Engineer: The target is a DUF2846 domain-containing protein from Gammaproteobacteria, possibly just one domain of it.

Target sequence: MTPKHYSLILALTGLISSCALPPIPSPTDNTAIIKLYAQPGRSLMADKLDYNWVNDGRYFEVTEGEHRLSLIFQYDATETTGLFSNNSSNITCIITLNAHFEPNKIYTLEARPLINRSQLLLTHNNQTKVLDSSQVNSNCMPY

Starting binder: DLKELEKLLESLITRKEFEKKLKKIAKKHGIKLVRIEKTHERENYYEVDVILKAPKGIDLSDIGYHSKSDGTYTYYVPLLKD

Analyst: All structures and outcomes here are computed, so any shift in binding is a prediction rather than a measurement.

Engineer: The first candidate changes the binder's tyrosine 65 to phenylalanine. It sits in the third strand, against the target's Thr80, Pro113 and Leu114. What happens?

Analyst: The predicted effect is negative, so the starting design remains the incumbent. Only a hydroxyl is removed, but the candidate cannot be placed reliably on the target, leaving no contacts to explain the loss.

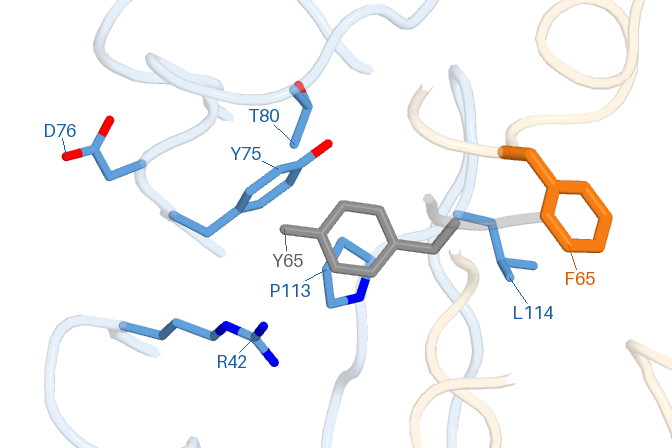
Tyrosine 65 to phenylalanine, overlaid on the earlier pose near the target's Tyr75, Thr80, Pro113 and Leu114, with the old side chain gray, the new one orange and target residues blue. Only one of the repeated predictions is pictured each time, with dashes for its possible hydrogen bonds; only those that persist from model to model count as bonds in the text.

Engineer: What about arginine 42 to alanine with glutamate 47 to tyrosine? The arginine, in a loop, lies against the target's Tyr37 and forms a salt bridge with Glu110. The glutamate, in the second strand, pairs with the target's Arg112.

Analyst: Together they have a negative predicted effect and are dropped. Ala42 makes no lasting contact, while Tyr47 meets the target's Gln39 and hydrogen-bonds to Glu110. Giving up the salt bridges may outweigh that gain, but neither change can be blamed separately.

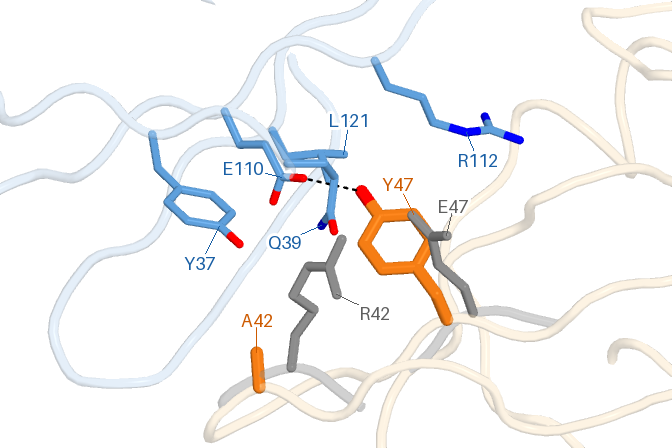
Glutamate 47 to tyrosine and arginine 42 to alanine, with the target's Tyr37, Gln39, Glu110 and Arg112.

Engineer: In the fourth strand, the binder has a backbone hydrogen bond to the target's Arg112. How does changing that residue, tyrosine 76 to glutamine, fare?

Analyst: The predicted effect is positive, making this the incumbent. Gln76 keeps the backbone bond and adds a hydrogen bond to the target's Arg42. A flexible amide probably suits that polar neighbor better than a bulky ring. The binder's Tyr65 also gains contact with the target's Tyr75.

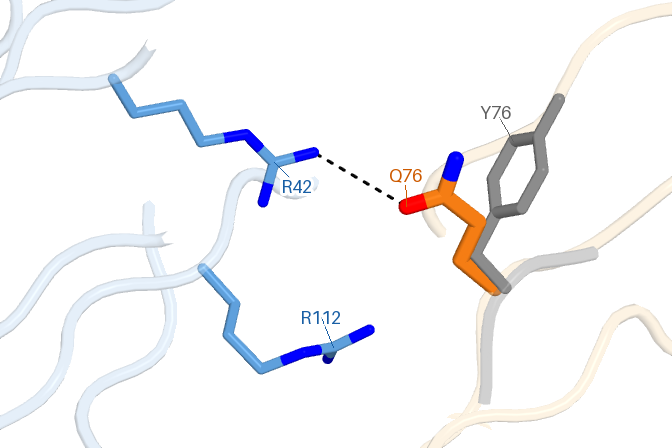
Tyrosine 76 to glutamine, with the target's Arg42 and Arg112.

Engineer: Next door, the binder's own Tyr75 has no stable contact with the target. Suppose we change tyrosine 75 to glutamine.

Analyst: That has a strongly negative predicted effect and is not kept. Gln75 makes no stable contact either, but the binder's Tyr65 loses the target's Tyr75, Thr80 and Pro113. The cost may be indirect, through how neighboring strands sit in this version of the binder.

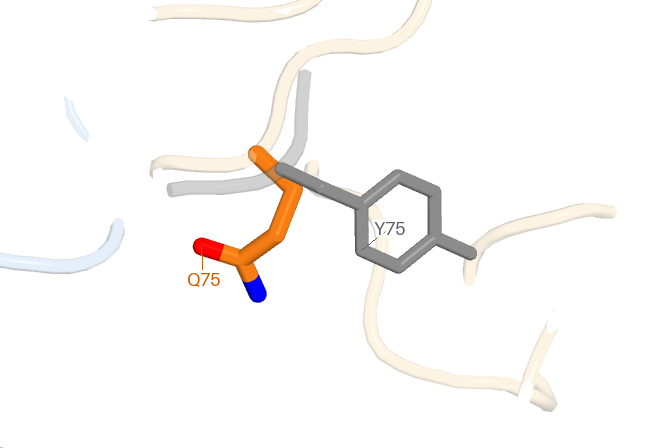
Tyrosine 75 to glutamine, with no target residue near enough to draw.

Engineer: And tyrosine 65 to phenylalanine on the present incumbent, where the ring rests on the target's Tyr75, Thr80, Pro113 and Leu114?

Analyst: The predicted effect is negative by a wide margin, so the tyrosine stays. Phe65 finds no stable contact and the binder shifts, breaking the salt bridges from its Glu6 and Arg42 to the target's Arg117 and Glu110. Why so small a change moves so much is unclear.

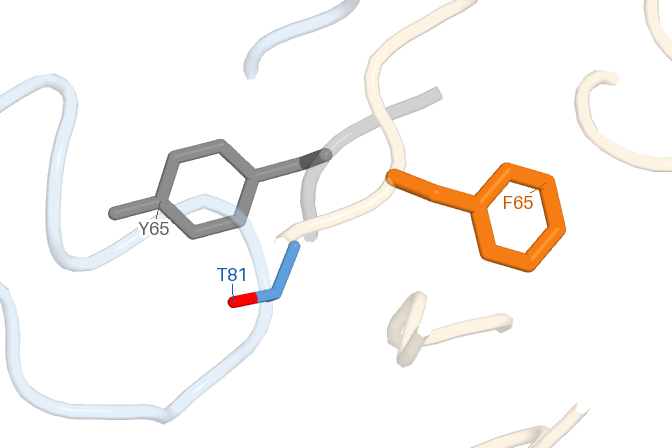
Tyrosine 65 to phenylalanine, with the old binder overlaid on the new pose and the target's Thr81 drawn.

Engineer: What does glutamate 47 to phenylalanine do, given the glutamate's salt bridge with the target's Arg112?

Analyst: Its predicted effect is positive, and it becomes the incumbent. Phe47 lies against the target's Gln39 and Glu110. Elsewhere the binder's Gln76 gains a hydrogen bond to Gln39, its Leu9 a backbone bond to Arg112, and its Pro78 contact with Leu121, although Glu6 loses its salt bridge. Long polar side chains have greasy stems, and covering them with a ring may be worth more than an exposed charge pair.

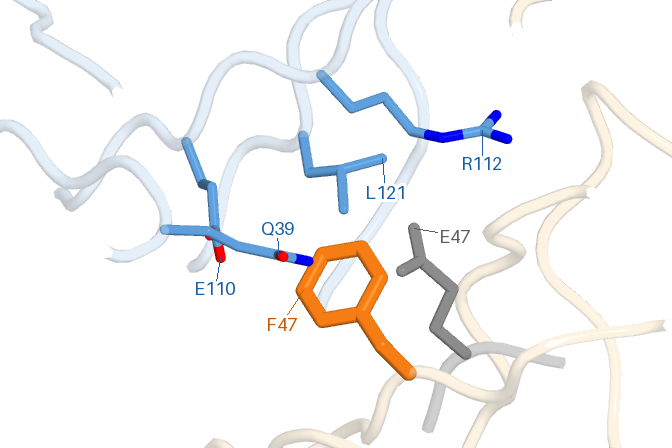
Glutamate 47 to phenylalanine, with the target's Gln39, Glu110, Arg112 and Leu121.

Engineer: Now take asparagine 44 to serine with phenylalanine 47 to valine. The asparagine, in a loop, touches the target's Asn126, and the ring covers Gln39 and Glu110.

Analyst: The pair gives a negative predicted effect and is set aside. Ser44 still touches Asn126 and hydrogen-bonds to the target's Thr128. Val47 falls out of contact, and the binder's Tyr45 and Pro78 lose the target's Leu121. Valine is plausibly too short, though the changes are not separated.

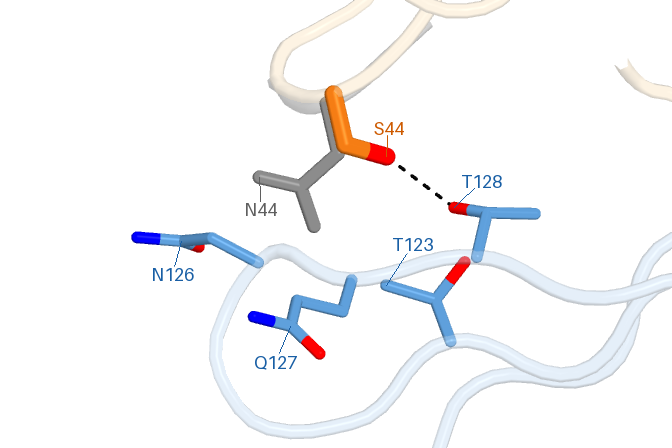
Asparagine 44 to serine, with the target's Thr123, Asn126, Gln127 and Thr128.

Engineer: How about glycine 64 to alanine with histidine 66 to proline? The glycine, in a loop, grazes the target's Ile115, and the histidine, in the third strand, grazes Thr80.

Analyst: The incumbent holds, as the predicted effect is negative. Ala64 still brushes Ile115 and Pro66 has no lasting contact. Between them, Tyr65 gains Ile115 but loses the target's Pro113, Leu114 and a hydrogen bond to the Asp76 backbone. Proline lacks a backbone NH and may distort the strand, though this pair cannot establish that.

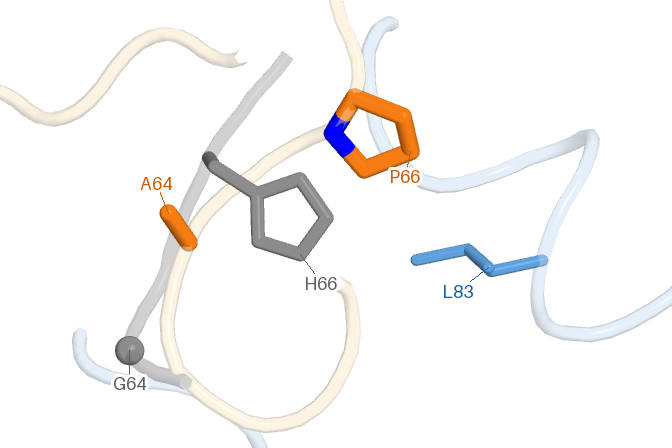
Histidine 66 to proline and glycine 64 to alanine, with the old binder overlaid on the new pose and the target's Leu83 drawn.

Engineer: The binder's Gln76 hydrogen-bonds to the target's Gln39 and Arg42, and through its backbone to Arg112. What if we revert glutamine 76 to tyrosine?

Analyst: The predicted effect is negative, and glutamine is retained. Tyr76 keeps the backbone bond and leans on Gln39, but the side-chain hydrogen bonds disappear. Both directions of this swap suggest that the amide's bonding matters more than bulk.

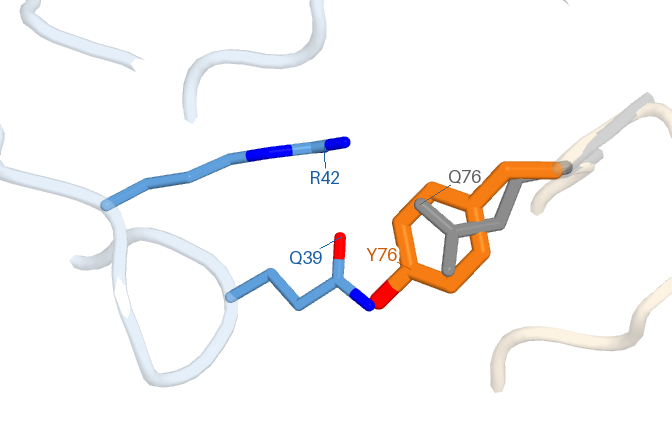
Glutamine 76 to tyrosine, with the target's Gln39 and Arg42.

Engineer: Consider tyrosine 65 to valine. The tyrosine currently touches the target's Tyr75, Pro113 and Leu114 and bonds to the Asp76 backbone.

Analyst: The predicted effect is about neutral, so the incumbent stands. Val65 has no stable contact, while the binder's His66 picks up the target's Thr81. Tyrosine therefore seems dispensable here, and the contacts do not explain why valine is tolerated when phenylalanine, in earlier designs, is not.

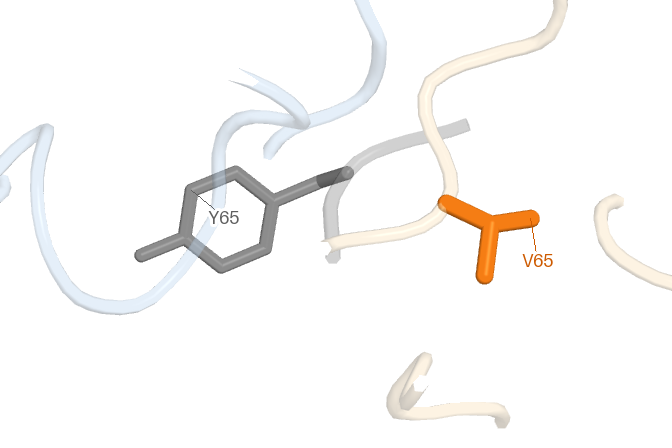
Tyrosine 65 to valine, with the old binder overlaid on the new pose and no target residue near enough to draw.

Engineer: What comes of phenylalanine 47 to serine, replacing the ring that lies on the target's Gln39 and Glu110?

Analyst: A large negative predicted effect, so Phe47 stays. Ser47 holds no contact, the binder shifts, and its Tyr65 loses the target's Tyr75, Asp76 and Pro113. Since this change comes alone, it is good evidence that the ring helps seat the binder.

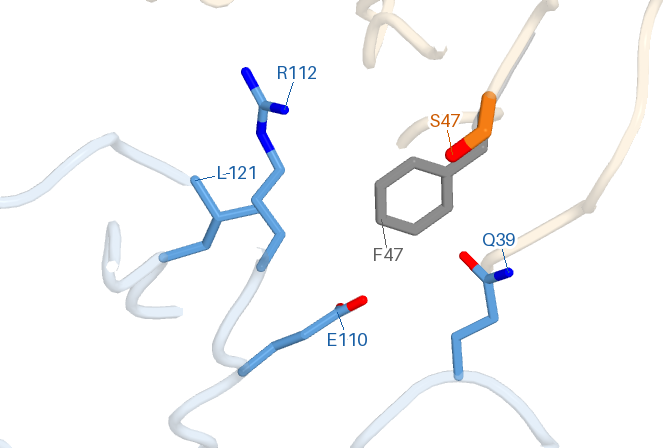
Phenylalanine 47 to serine, with the target's Gln39, Glu110, Arg112 and Leu121.

Engineer: In a binder loop, Ser61 only skims the target's Ile115. What about serine 61 to leucine?

Analyst: The predicted effect is essentially nil, and the change is not adopted. Leu61 just brushes the target's Thr81 and Ile115. A hydrophobic side chain pays off when it is buried, and this one probably stays too far out.

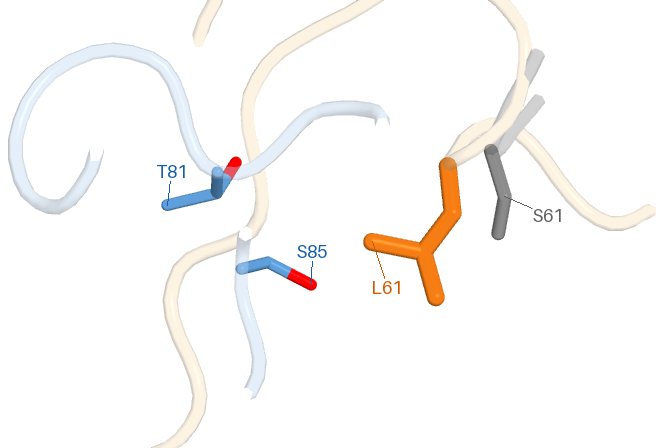
Serine 61 to leucine, with the target's Thr81 and Ser85.

Engineer: Another candidate combines leucine 12 to isoleucine with histidine 40 to aspartate. The leucine, in a loop, rests on the target's Thr128, Lys129 and Val130. The histidine, in the first strand, lightly touches Gln39 and Pro40.

Analyst: Here the predicted effect is sharply negative, and both are discarded. Each new residue keeps the same neighbors, yet the binder's Tyr65 loses the target's Tyr75, Asp76 and Pro113. Isoleucine's branching or aspartate's charge could be responsible, but the local contacts do not tell us.

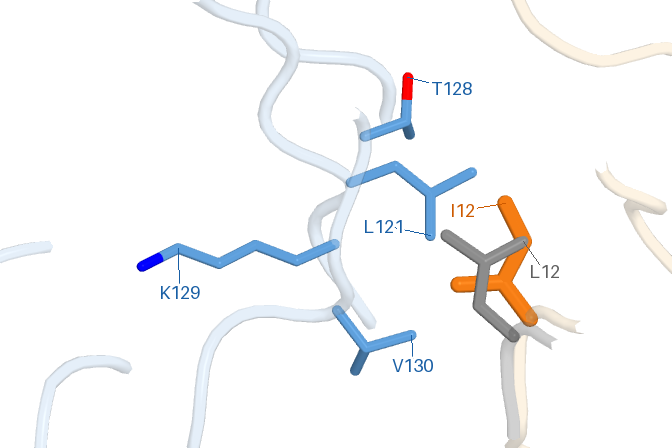
Leucine 12 to isoleucine, with the target's Leu121, Thr128, Lys129 and Val130.

Engineer: And phenylalanine 47 to asparagine with serine 67 to arginine? The ring covers the target's Gln39 and Glu110, while the serine, in the third strand, has no lasting contact.

Analyst: Their predicted effect is negative, leaving the incumbent in place. Asn47 hardly reaches Gln39 and Glu110, and Arg67 merely grazes the target's Thr80. This fits a need for a large ring at position 47, although the arginine may contribute.

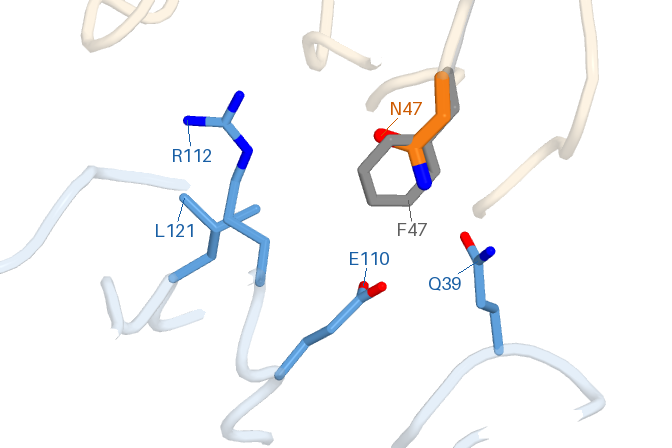
Phenylalanine 47 to asparagine, with the target's Gln39, Glu110, Arg112 and Leu121.

Engineer: What about phenylalanine 47 to tyrosine with histidine 66 to tyrosine, starting from that same ring contact and the histidine's light touch on the target's Thr80?

Analyst: The predicted effect is roughly neutral, so neither is carried forward. Tyr47 lies against the target's Glu110 and hydrogen-bonds to it, while Tyr66 skims Thr78, Glu79 and Ile115. Either ring seems acceptable at position 47, which hints that the earlier Tyr47 candidate suffers from losing the binder's Arg42.

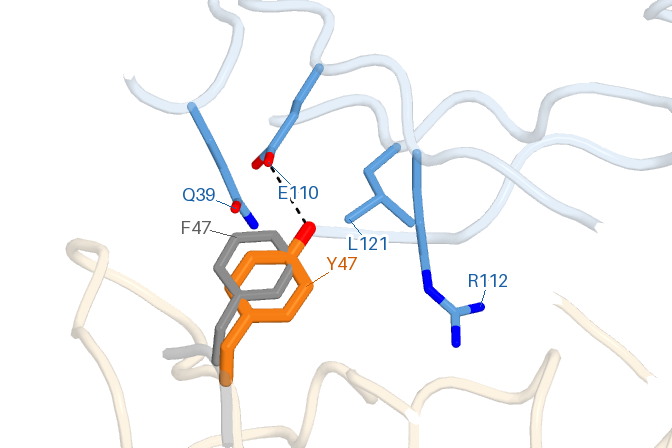
Phenylalanine 47 to tyrosine, with the target's Gln39, Glu110, Arg112 and Leu121.

Engineer: Suppose we pair serine 67 to asparagine with tyrosine 75 to glutamine. Neither binder residue has a stable contact with the target.

Analyst: The predicted effect is positive, and the pair enters the incumbent. Asn67 settles against the target's Thr81, and Gln75 brushes the stretch from Arg112 to Ile115. The binder's Phe47 gains Arg112 and its Glu6 regains the bridge to Arg117, though Tyr65 loses contacts. Gln75 alone fares much worse in an earlier design, so its value seems to depend on context, and neither change earns sole credit.

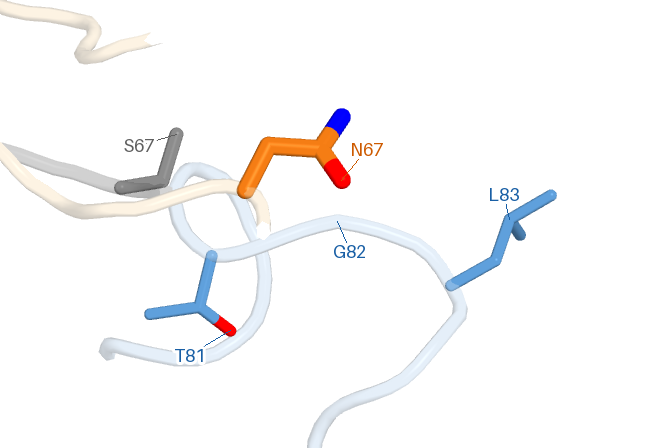
Serine 67 to asparagine, with the old binder overlaid on the new pose and the target's Thr81, Gly82 and Leu83 drawn.

Engineer: What does glycine 64 to alanine do by itself? The glycine still just grazes the target's Ile115.

Analyst: It has a positive predicted effect and is kept. Ala64 touches Ile115 just as lightly, but the binder's His40 gains a hydrogen bond to the target's Tyr37, and its Arg42 settles against that ring. Alanine may stiffen the loop. Its earlier failure could reflect the accompanying proline or the different incumbent.

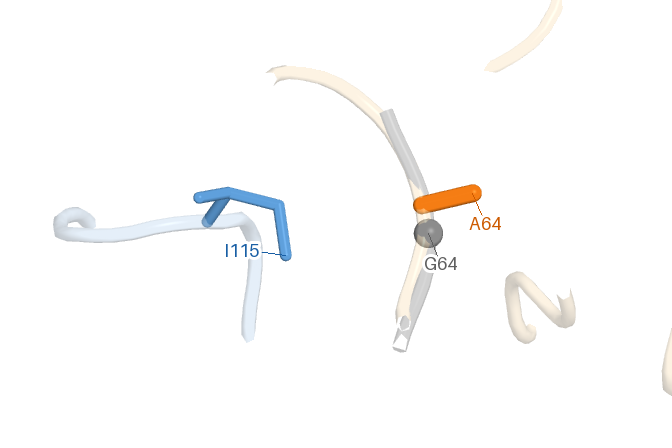
Glycine 64 to alanine, with the target's Ile115.

Engineer: Which design comes out best overall?

Analyst: That last candidate, carrying Phe47, Ala64, Asn67, Gln75 and Gln76. Its predicted effect relative to the start is strongly positive, and its interface is modelled with confidence.

Final binder: DLKELEKLLESLITRKEFEKKLKKIAKKHGIKLVRIEKTHERENYYFVDVILKAPKGIDLSDIAYHNKSDGTYTQQVPLLKD

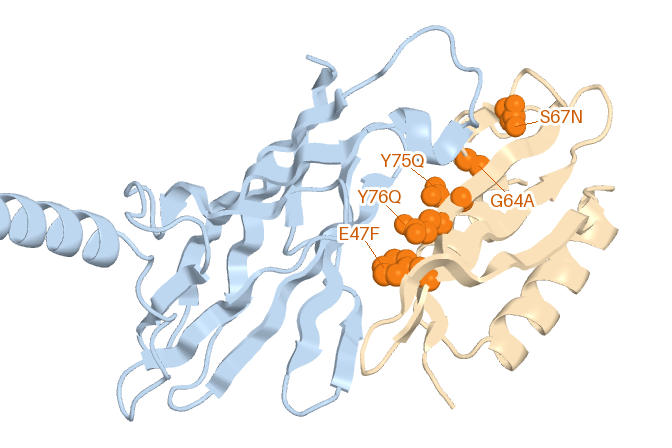
The final complex, with the target pale blue, the binder pale orange and side chains that differ from the start as orange spheres.

Engineer: So what does this target want from a binder?

Analyst: The predictions favor an aromatic ring at binder position 47, covering the target's Gln39, Glu110, Arg112 and Leu121, and glutamine at 76, hydrogen-bonding to its Gln39 and Arg42. They also favor alanine at 64, and asparagine at 67 together with glutamine at 75.

Retained residues supply the rest of the modelled interface, though most are not tested singly. The binder's acidic Glu6 and Glu10 pair with the target's Arg117, its Arg42 and Tyr45 engage Glu110, and its His40 meets Tyr37. Its hydrophobic Leu12 covers Thr128 to Val130, and its Pro78 rests on Arg112 and Leu121.

The predictions argue against small side chains at 47, phenylalanine at 65, tyrosine at 76 and glutamine at 75 alone. Proline at 66, alanine at 42, isoleucine at 12 and aspartate at 40 are suspect, but only from paired changes. Extra bulk that merely skims the target, as at 61, brings no predicted gain.